Scientist: What is the starting design, and how does it sit on its target, a Streptomyces helix-turn-helix transcriptional regulator?

The target is: MPRFRTLHPRSESDRLGTDTRSFWPLVCRVPTRRTPRPDWVLARRVALGHRLAQLRQAAELSQEELGNLAGLERRTIQRFEAGARDPRYSDLLLLAHALRVHVTDLLL

The starting nanobody is: QLQLVESGGGLVQAGGSLRLSCTASGSFASMGWFRQGPGKEREFVAVISLRRGRTYYVDSVKGRFTISRDNAKNTLYLQMNSLKSEDTAVYYCAARKNKGGDDYYWGKGTRVTVSS

The predicted pose of the binder on its target:
């Protein structure tokens, strides 16, 4: 039944480091990850990762160097390029800035 | 054969300047500088792409350090201005043969000490 998300105060939840999801009586909250992304979305994520790798290689930067320039860990760059992790829009902005390209160059 | 030899380190007062040099005995896709301060892990400082000459710097040195290369001498430079005590470190020349790879060739390092 419940697909409702608990409203959680951003700062307080983060500060406490706990899961603050509220429950209705007898209503089990289903994890938000019960449905995987559609295939066409996953294909776009993979394409974004390949484009990121192309732009990084054109800049002649290692994953470690790009990570340091963008304020991200090397492993995060690796996961983005492999399509194994969704970049947040803020990650895309930081990457585009570090690579000296427009964020739209990452989106094709 | 593939060697990187650094020079130019030394003792300098805060606010002063030094120029580091790194002579390469081979061909690389990119060259750069890393540093390791006392009790700290090695960190990225600057890199230059050797084909296009694009330069990249960590924020803490931006505007103070300038990386450059003399192609005729196969030599990489790091001009360090407005030095601060936190710049005290062993500076390593680093190079990669493949763009996009993480396989570095390293020099032996040159020590920079910034005193108050």
């Amino acid at each position: 039944m419940p697909r409702f998300r608990t409203l959680h105060p951003r700062s307080e939840s983060d500060r406490l480091g706990t899961d603050t999801r509220s429950f209705w009586p007898l209503v089990c909250r289903v994890p938000t990850r019960r449905t995987p992304r559609p295939d066409w979305v996953l294909a776009r994520r993979v394409a974004l990762g390949h484009r990121l790798a192309q732009l990084r290689q054109a800049a002649e930067l290692s994953q470690e160097e790009l990570g340091n320039l963008a304020g991200l860990e090397r492993r995060t760059i690796q996961r983005f390029e492999a399509g194994a992790r969704d970049p947040r829009y803020s990650d895309l902005l930081l990457l585009a800035h570090a690579l000296r390209v427009h964020v739209t160059d990452l989106l094709l | 054969q593939l060697q990187l030899v650094e020079s130019g380190g030394g003792l300098v007062q805060a606010g002063g300047s030094l120029r580091l040099s790194c002579t390469a005995s081979g061909s690389f896709a990119s060259m750069g500088w890393f540093r390791q301060g006392p009790g700290k892990e090695r960190e990225f400082v600057a890199v230059i792409s050797l084909r296009r000459g694009r330069t990249y710097y960590v924020d803490s040195v931006k505007g103070r350090f300038t990386i450059s290369r003399d192609n005729a001498k196969n030599t990489l430079y790091l001009q360090m201005n407005s030095l601060k005590s936190e710049d005290t470190a062993v500076y390593y020349c680093a190079a990669r043969k493949n763009k996009g790879g993480d396989d570095y060739y390293w020099g032996k390092g040159t020590r920079v000490t910034v005193s108050s």

Colleague: Every structure and binding effect here is computed rather than measured. Numbering is sequential along each chain, not by an antibody scheme. The binder's S49, L50, R51 and K99 surround target loop residue E60, while its F44, V47, R96 and Y104 meet target helix residue E65. Binder Y56 lies against target L61, L69 and R100, and binder D102 pairs with target R74.

Scientist: What does Y56->L do, just past CDR2?

Colleague: Predicted binding is greatly reduced. The tyrosine rests on target L61, L69 and R100, whereas the mutant has no reliable placement. Leucine may be too small to cover that patch.

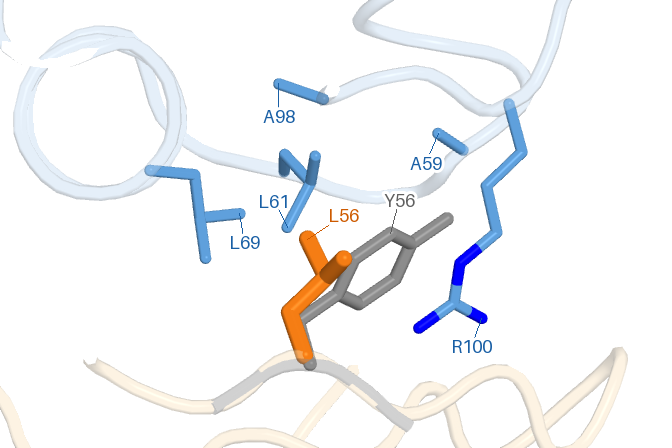
Y56->L overlaid on the earlier pose, with the old side chain gray, the new one orange, and target residues including L61, L69 and R100 blue. Here and below, any dashes link polar atoms that lie close in one sampled model; the description keeps to bonds found in a majority of the models.

Scientist: And S30->D + R51->K + R54->K, in CDR1 and CDR2?

Colleague: Computed binding goes down sharply, and no clear pose emerges. Of these residues only R51 has a steady contact, a salt bridge to target E60. Lysine may reproduce its geometry poorly, but that mutation is not isolated.

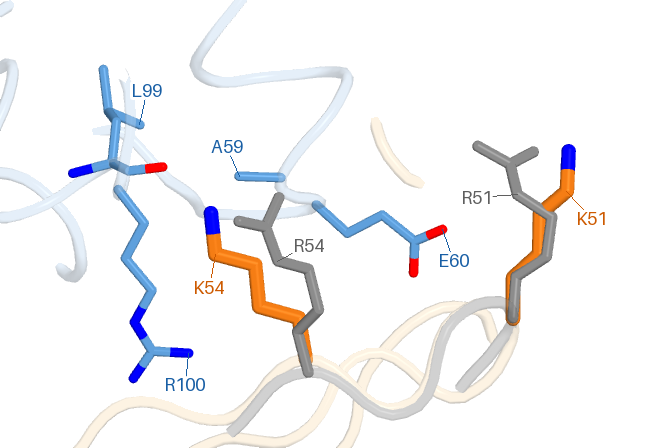
R54->K and R51->K overlaid on the earlier pose, near target A59, E60, L99 and R100.

Scientist: What about R52->T + K97->L, in CDR2 and CDR3?

Colleague: Predicted binding is improved, making this the best design so far. Neither old residue holds the target steadily. T52 only grazes target E60 and L97 makes no lasting contact, so the contacts leave the gain unexplained.

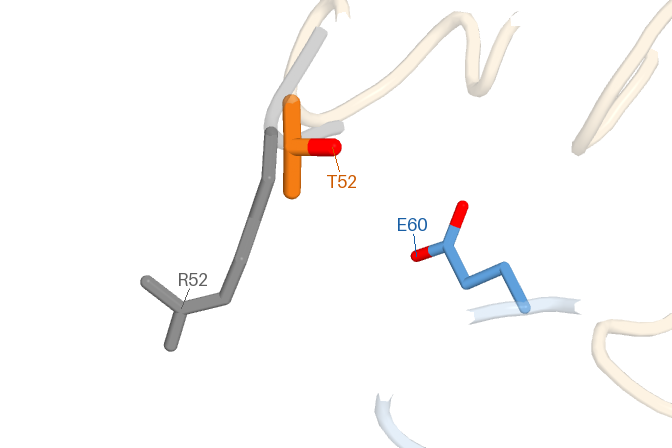
R52->T beside target E60.

Scientist: From there, how does Y56->D + D102->E + Y104->L fare?

Colleague: It is predicted to be very damaging. It alters the ring on target L61 and L69, the salt bridge to target R74, and the hydrogen bonds to target S62 and E65 all at once. The mutant cannot be placed confidently, and any of these changes could be responsible.

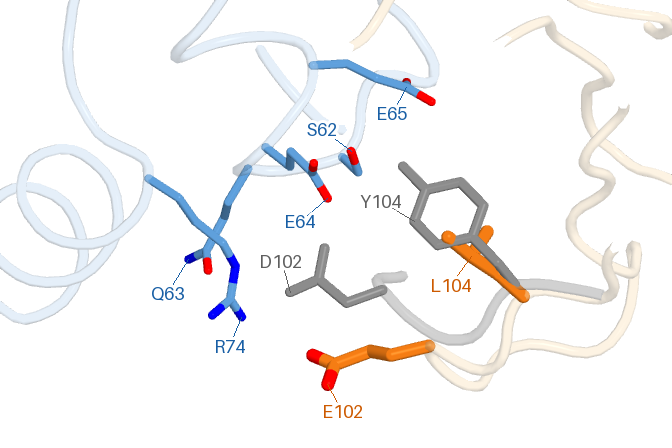
D102->E and Y104->L overlaid on the earlier pose, near target S62, E65 and R74.

Scientist: What happens with G100->A in CDR3?

Colleague: Computed binding goes up, and the mutation is kept. Alanine preserves the backbone hydrogen bond to target R56 and adds packing against target Q57. Binder D102 also gains contact with target S62 and the E64 backbone, though it nears that residue's negative charge. The methyl group probably fills a small space and may steady the loop.

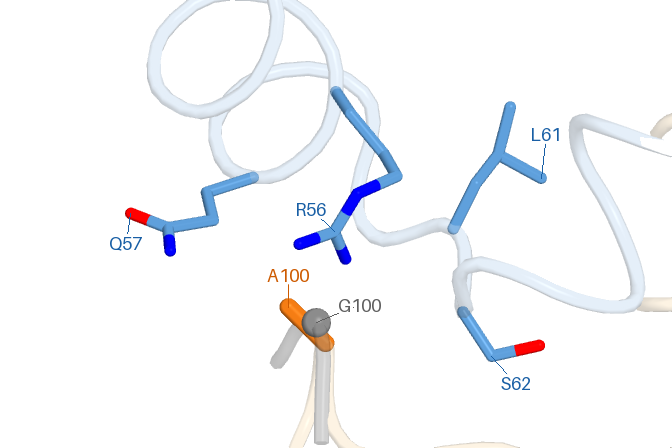
G100->A among target R56, Q57, L61 and S62.

Scientist: And R54->I?

Colleague: This is expected to be a much weaker binder. In the best design so far, R54 now hydrogen-bonds to the backbone of target A58 and A59. An isoleucine side chain cannot do that, and the mutant finds no dependable pose.

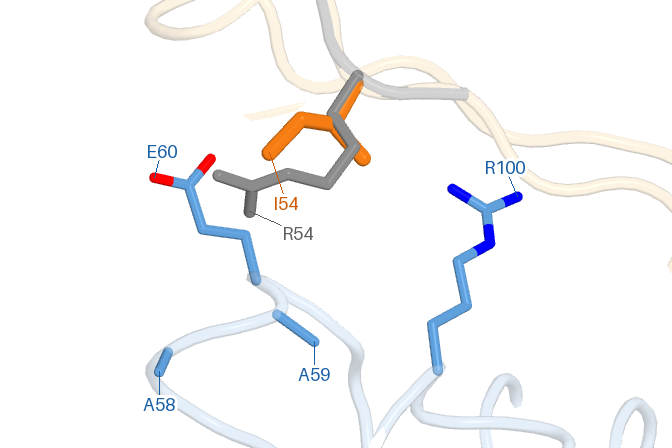
R54->I overlaid on the earlier pose, near target A58, A59, E60 and R100.

Scientist: What about R51->K + R54->I?

Colleague: Predicted binding falls steeply. The salt bridge to target E60 dwindles to a faint contact, and I54 merely brushes target R100 instead of bonding to the backbone. Binder D102 also loses target S62 and E64, suggesting that the disturbance spreads.

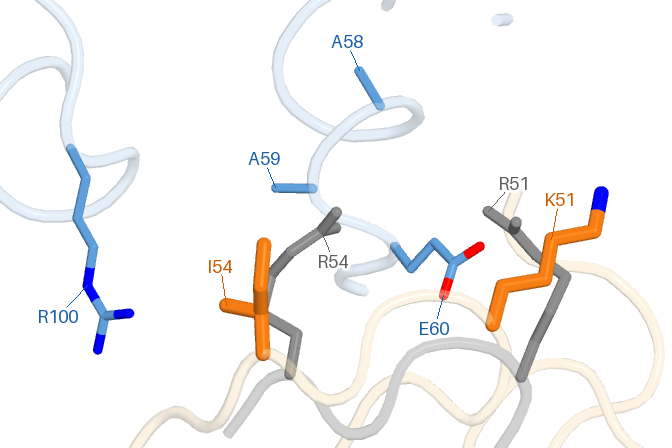
R54->I and R51->K with target A58, A59, E60 and R100.

Scientist: How does R54->P + D102->E do?

Colleague: Computed binding goes far down. Proline gives up the bonds to target A58 and A59. The longer E102 forms a salt bridge with target R56 in place of R74, while binder A100 loses target R56 and Q57. Keeping a charge does not guarantee keeping its partner.

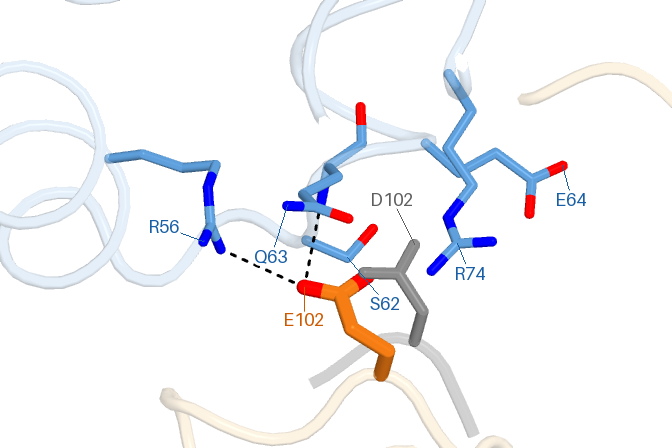
D102->E with target R56, S62, Q63, E64 and R74.

Scientist: And R54->I + A100->G?

Colleague: The pair is predicted to be highly damaging, with no settled pose. It removes arginine's bonds to the target backbone and the methyl against target Q57. R54->I is already costly alone, so glycine's share is unclear.

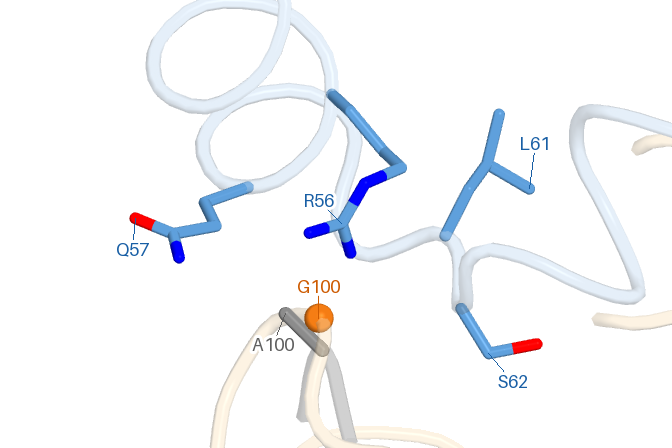
A100->G with target R56, Q57, L61 and S62.

Scientist: What comes of T52->E + R54->V + A100->H?

Colleague: Predicted binding is strongly reduced, and the placement is uncertain. Valine cannot replace R54's hydrogen bonds, glutamate might repel target E60, and histidine might crowd target R56 and Q57. These possibilities cannot be separated.

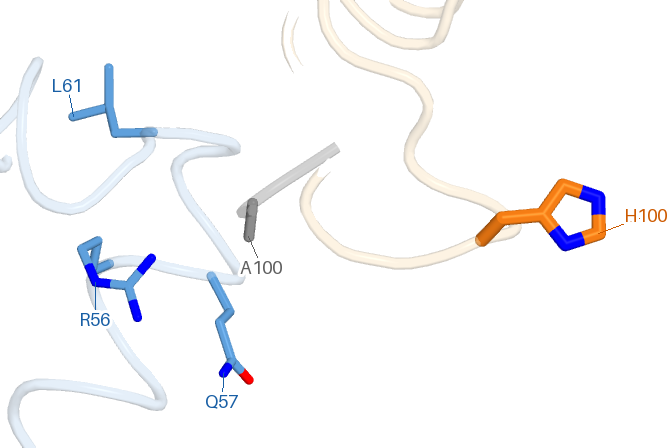
A100->H overlaid on the earlier pose, near target R56, Q57 and L61.

Scientist: And R51->Y + R54->S + Y56->H?

Colleague: A far weaker binder is expected. The old residues supply the salt bridge to target E60, bonds to the target backbone at A58 and A59, and cover for target L61 and L69. With all three replaced, no convincing pose remains.

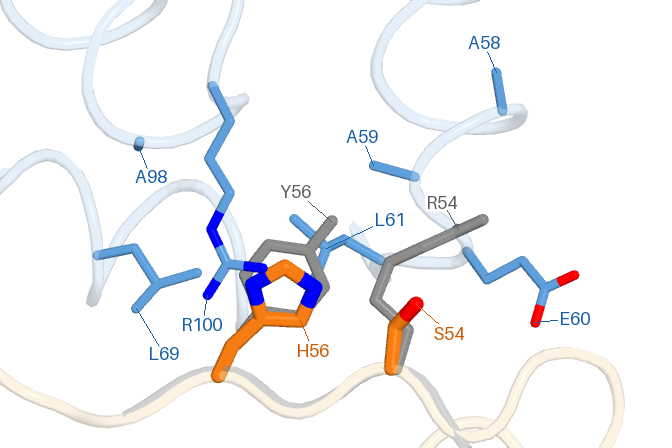
Y56->H and R54->S overlaid on the earlier pose, near target A58, A59, L61, L69 and R100.

Scientist: What does S30->T + T55->Y do?

Colleague: It is predicted to be advantageous, and both mutations carry forward. Position 30 now lightly touches target E60, and Y55 retains the backbone hydrogen bond to target R100. Binder T52 gains a hydrogen bond to target E60, and binder R54 gains one to the backbone of target L99, so the benefit may be indirect.

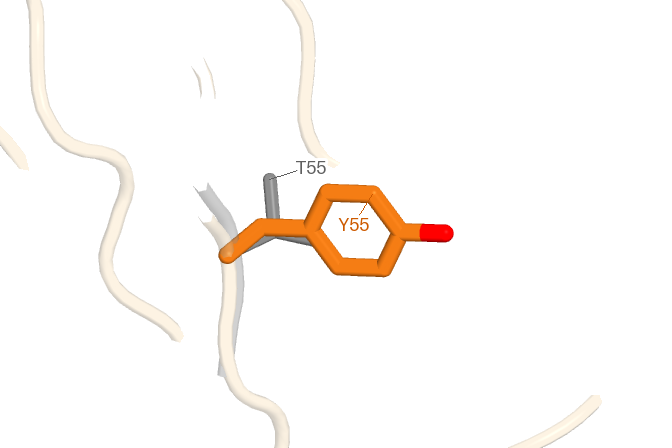
T55->Y, with no target residue close enough to draw.

Scientist: How about S49->Y + K99->W?

Colleague: Computed binding drops heavily. Binder S49 hydrogen-bonds to target E60 and binder K99 lies against it, while the mutant has no reliable pose. Two large rings may overfill the space around that glutamate.

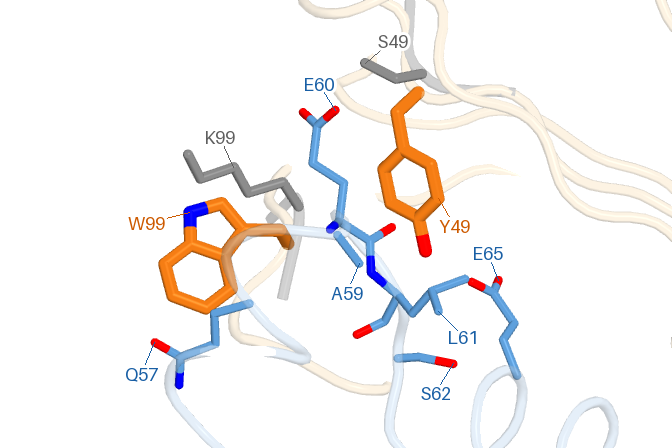
S49->Y and K99->W overlaid on the earlier pose, near target Q57, E60, L61 and E65.

Scientist: And T30->A + N98->D + K99->H?

Colleague: Predicted binding improves, giving a new best design so far. A30 and D98 make no steady contact, and H99 trades packing against target E60 for light touches on target Q57, E60 and L61. Elsewhere, binder F44 gains a backbone hydrogen bond to target N68 and binder T52 settles against E60, though binder R54 loses its bond to target L99. No single mutation can take the credit.

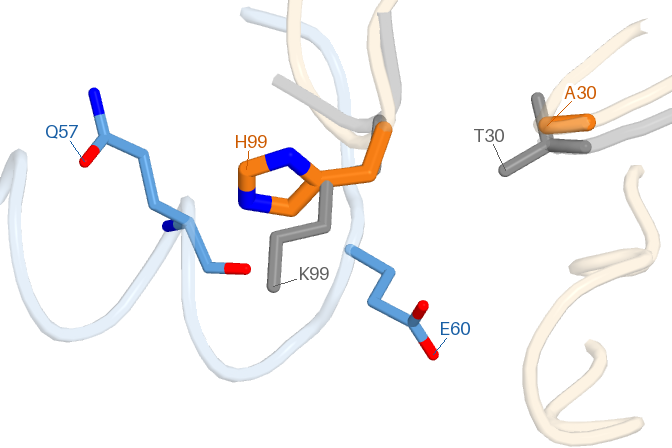
K99->H and T30->A with target Q57 and E60.

Scientist: What happens with Y56->F + D102->Q?

Colleague: The mutant is expected to bind much more weakly. Phenylalanine keeps the ring's packing but loses its hydrogen bond to the backbone of target A59. Glutamine keeps target S62 and Q63 but loses the R74 salt bridge and E64 backbone bond. The hydroxyl, the charge or both seem to matter.

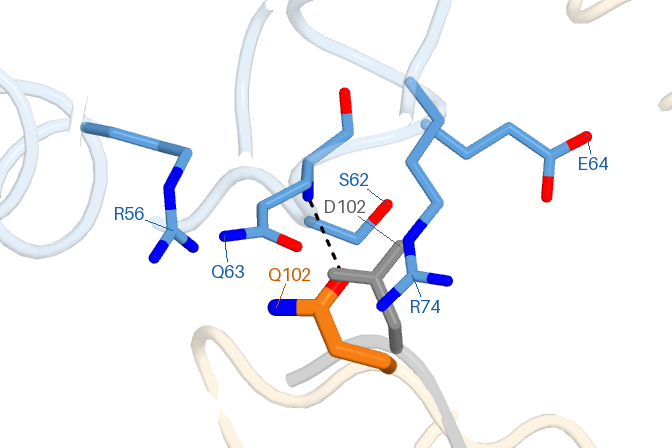
D102->Q with target R56, S62, Q63, E64 and R74.

Scientist: And R54->S?

Colleague: Predicted binding is greatly reduced. Here R54 rests against target A59, despite the nearby positive charge of target R100. Serine makes no steady contact, and binder T52 loses its hydrogen bond to target E60. Arginine's reach may therefore matter beyond any particular hydrogen bond.

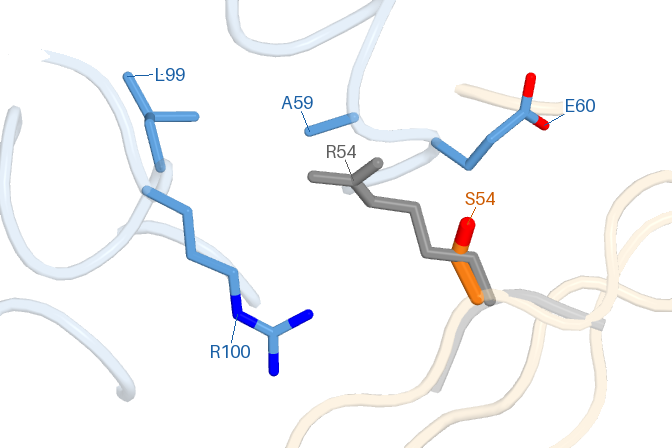
R54->S with target A59, E60, L99 and R100.

Scientist: Which design is best overall?

Colleague: The one carrying S30->A + R52->T + T55->Y + K97->L + N98->D + K99->H + G100->A. Its predicted binding is far better than the starting design's, and its interface is modelled with confidence.

Its sequence is: QLQLVESGGGLVQAGGSLRLSCTASGSFAAMGWFRQGPGKEREFVAVISLRTGRYYYVDSVKGRFTISRDNAKNTLYLQMNSLKSEDTAVYYCAARLDHAGDDYYWGKGTRVTVSS

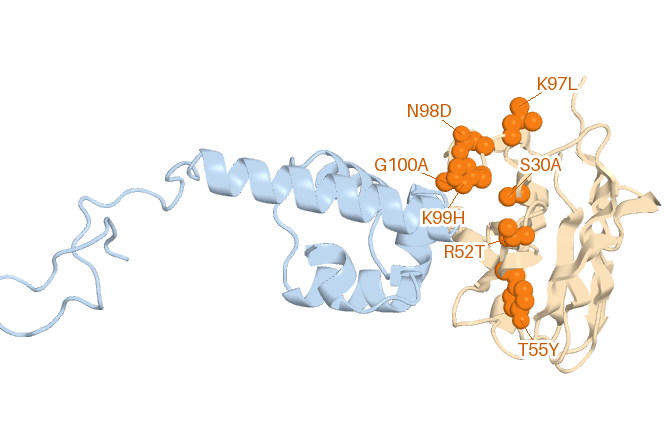
The whole final complex, with the target pale blue, the binder pale orange, and side chains that differ from the start as orange spheres.

Scientist: So what does this target want from a binder?

Colleague: The predictions favor surrounding target E60 with binder R51 and the small hydroxyl side chains of S49 and T52. They favor a long arginine at binder 54, tyrosine at 56 over target L61 and L69, and a small alanine at 100 against target Q57. A short acid at binder 102 pairs with target R74, while binder F44, V47, R96 and Y104 hold target E65.

They argue against replacing binder R54 or removing the ring of Y56. Less certainly, because the mutations come in groups, they disfavor large rings at binder 49 and 99, histidine at 100, and substitutes for R51, D102 or Y104, including swaps that preserve charge.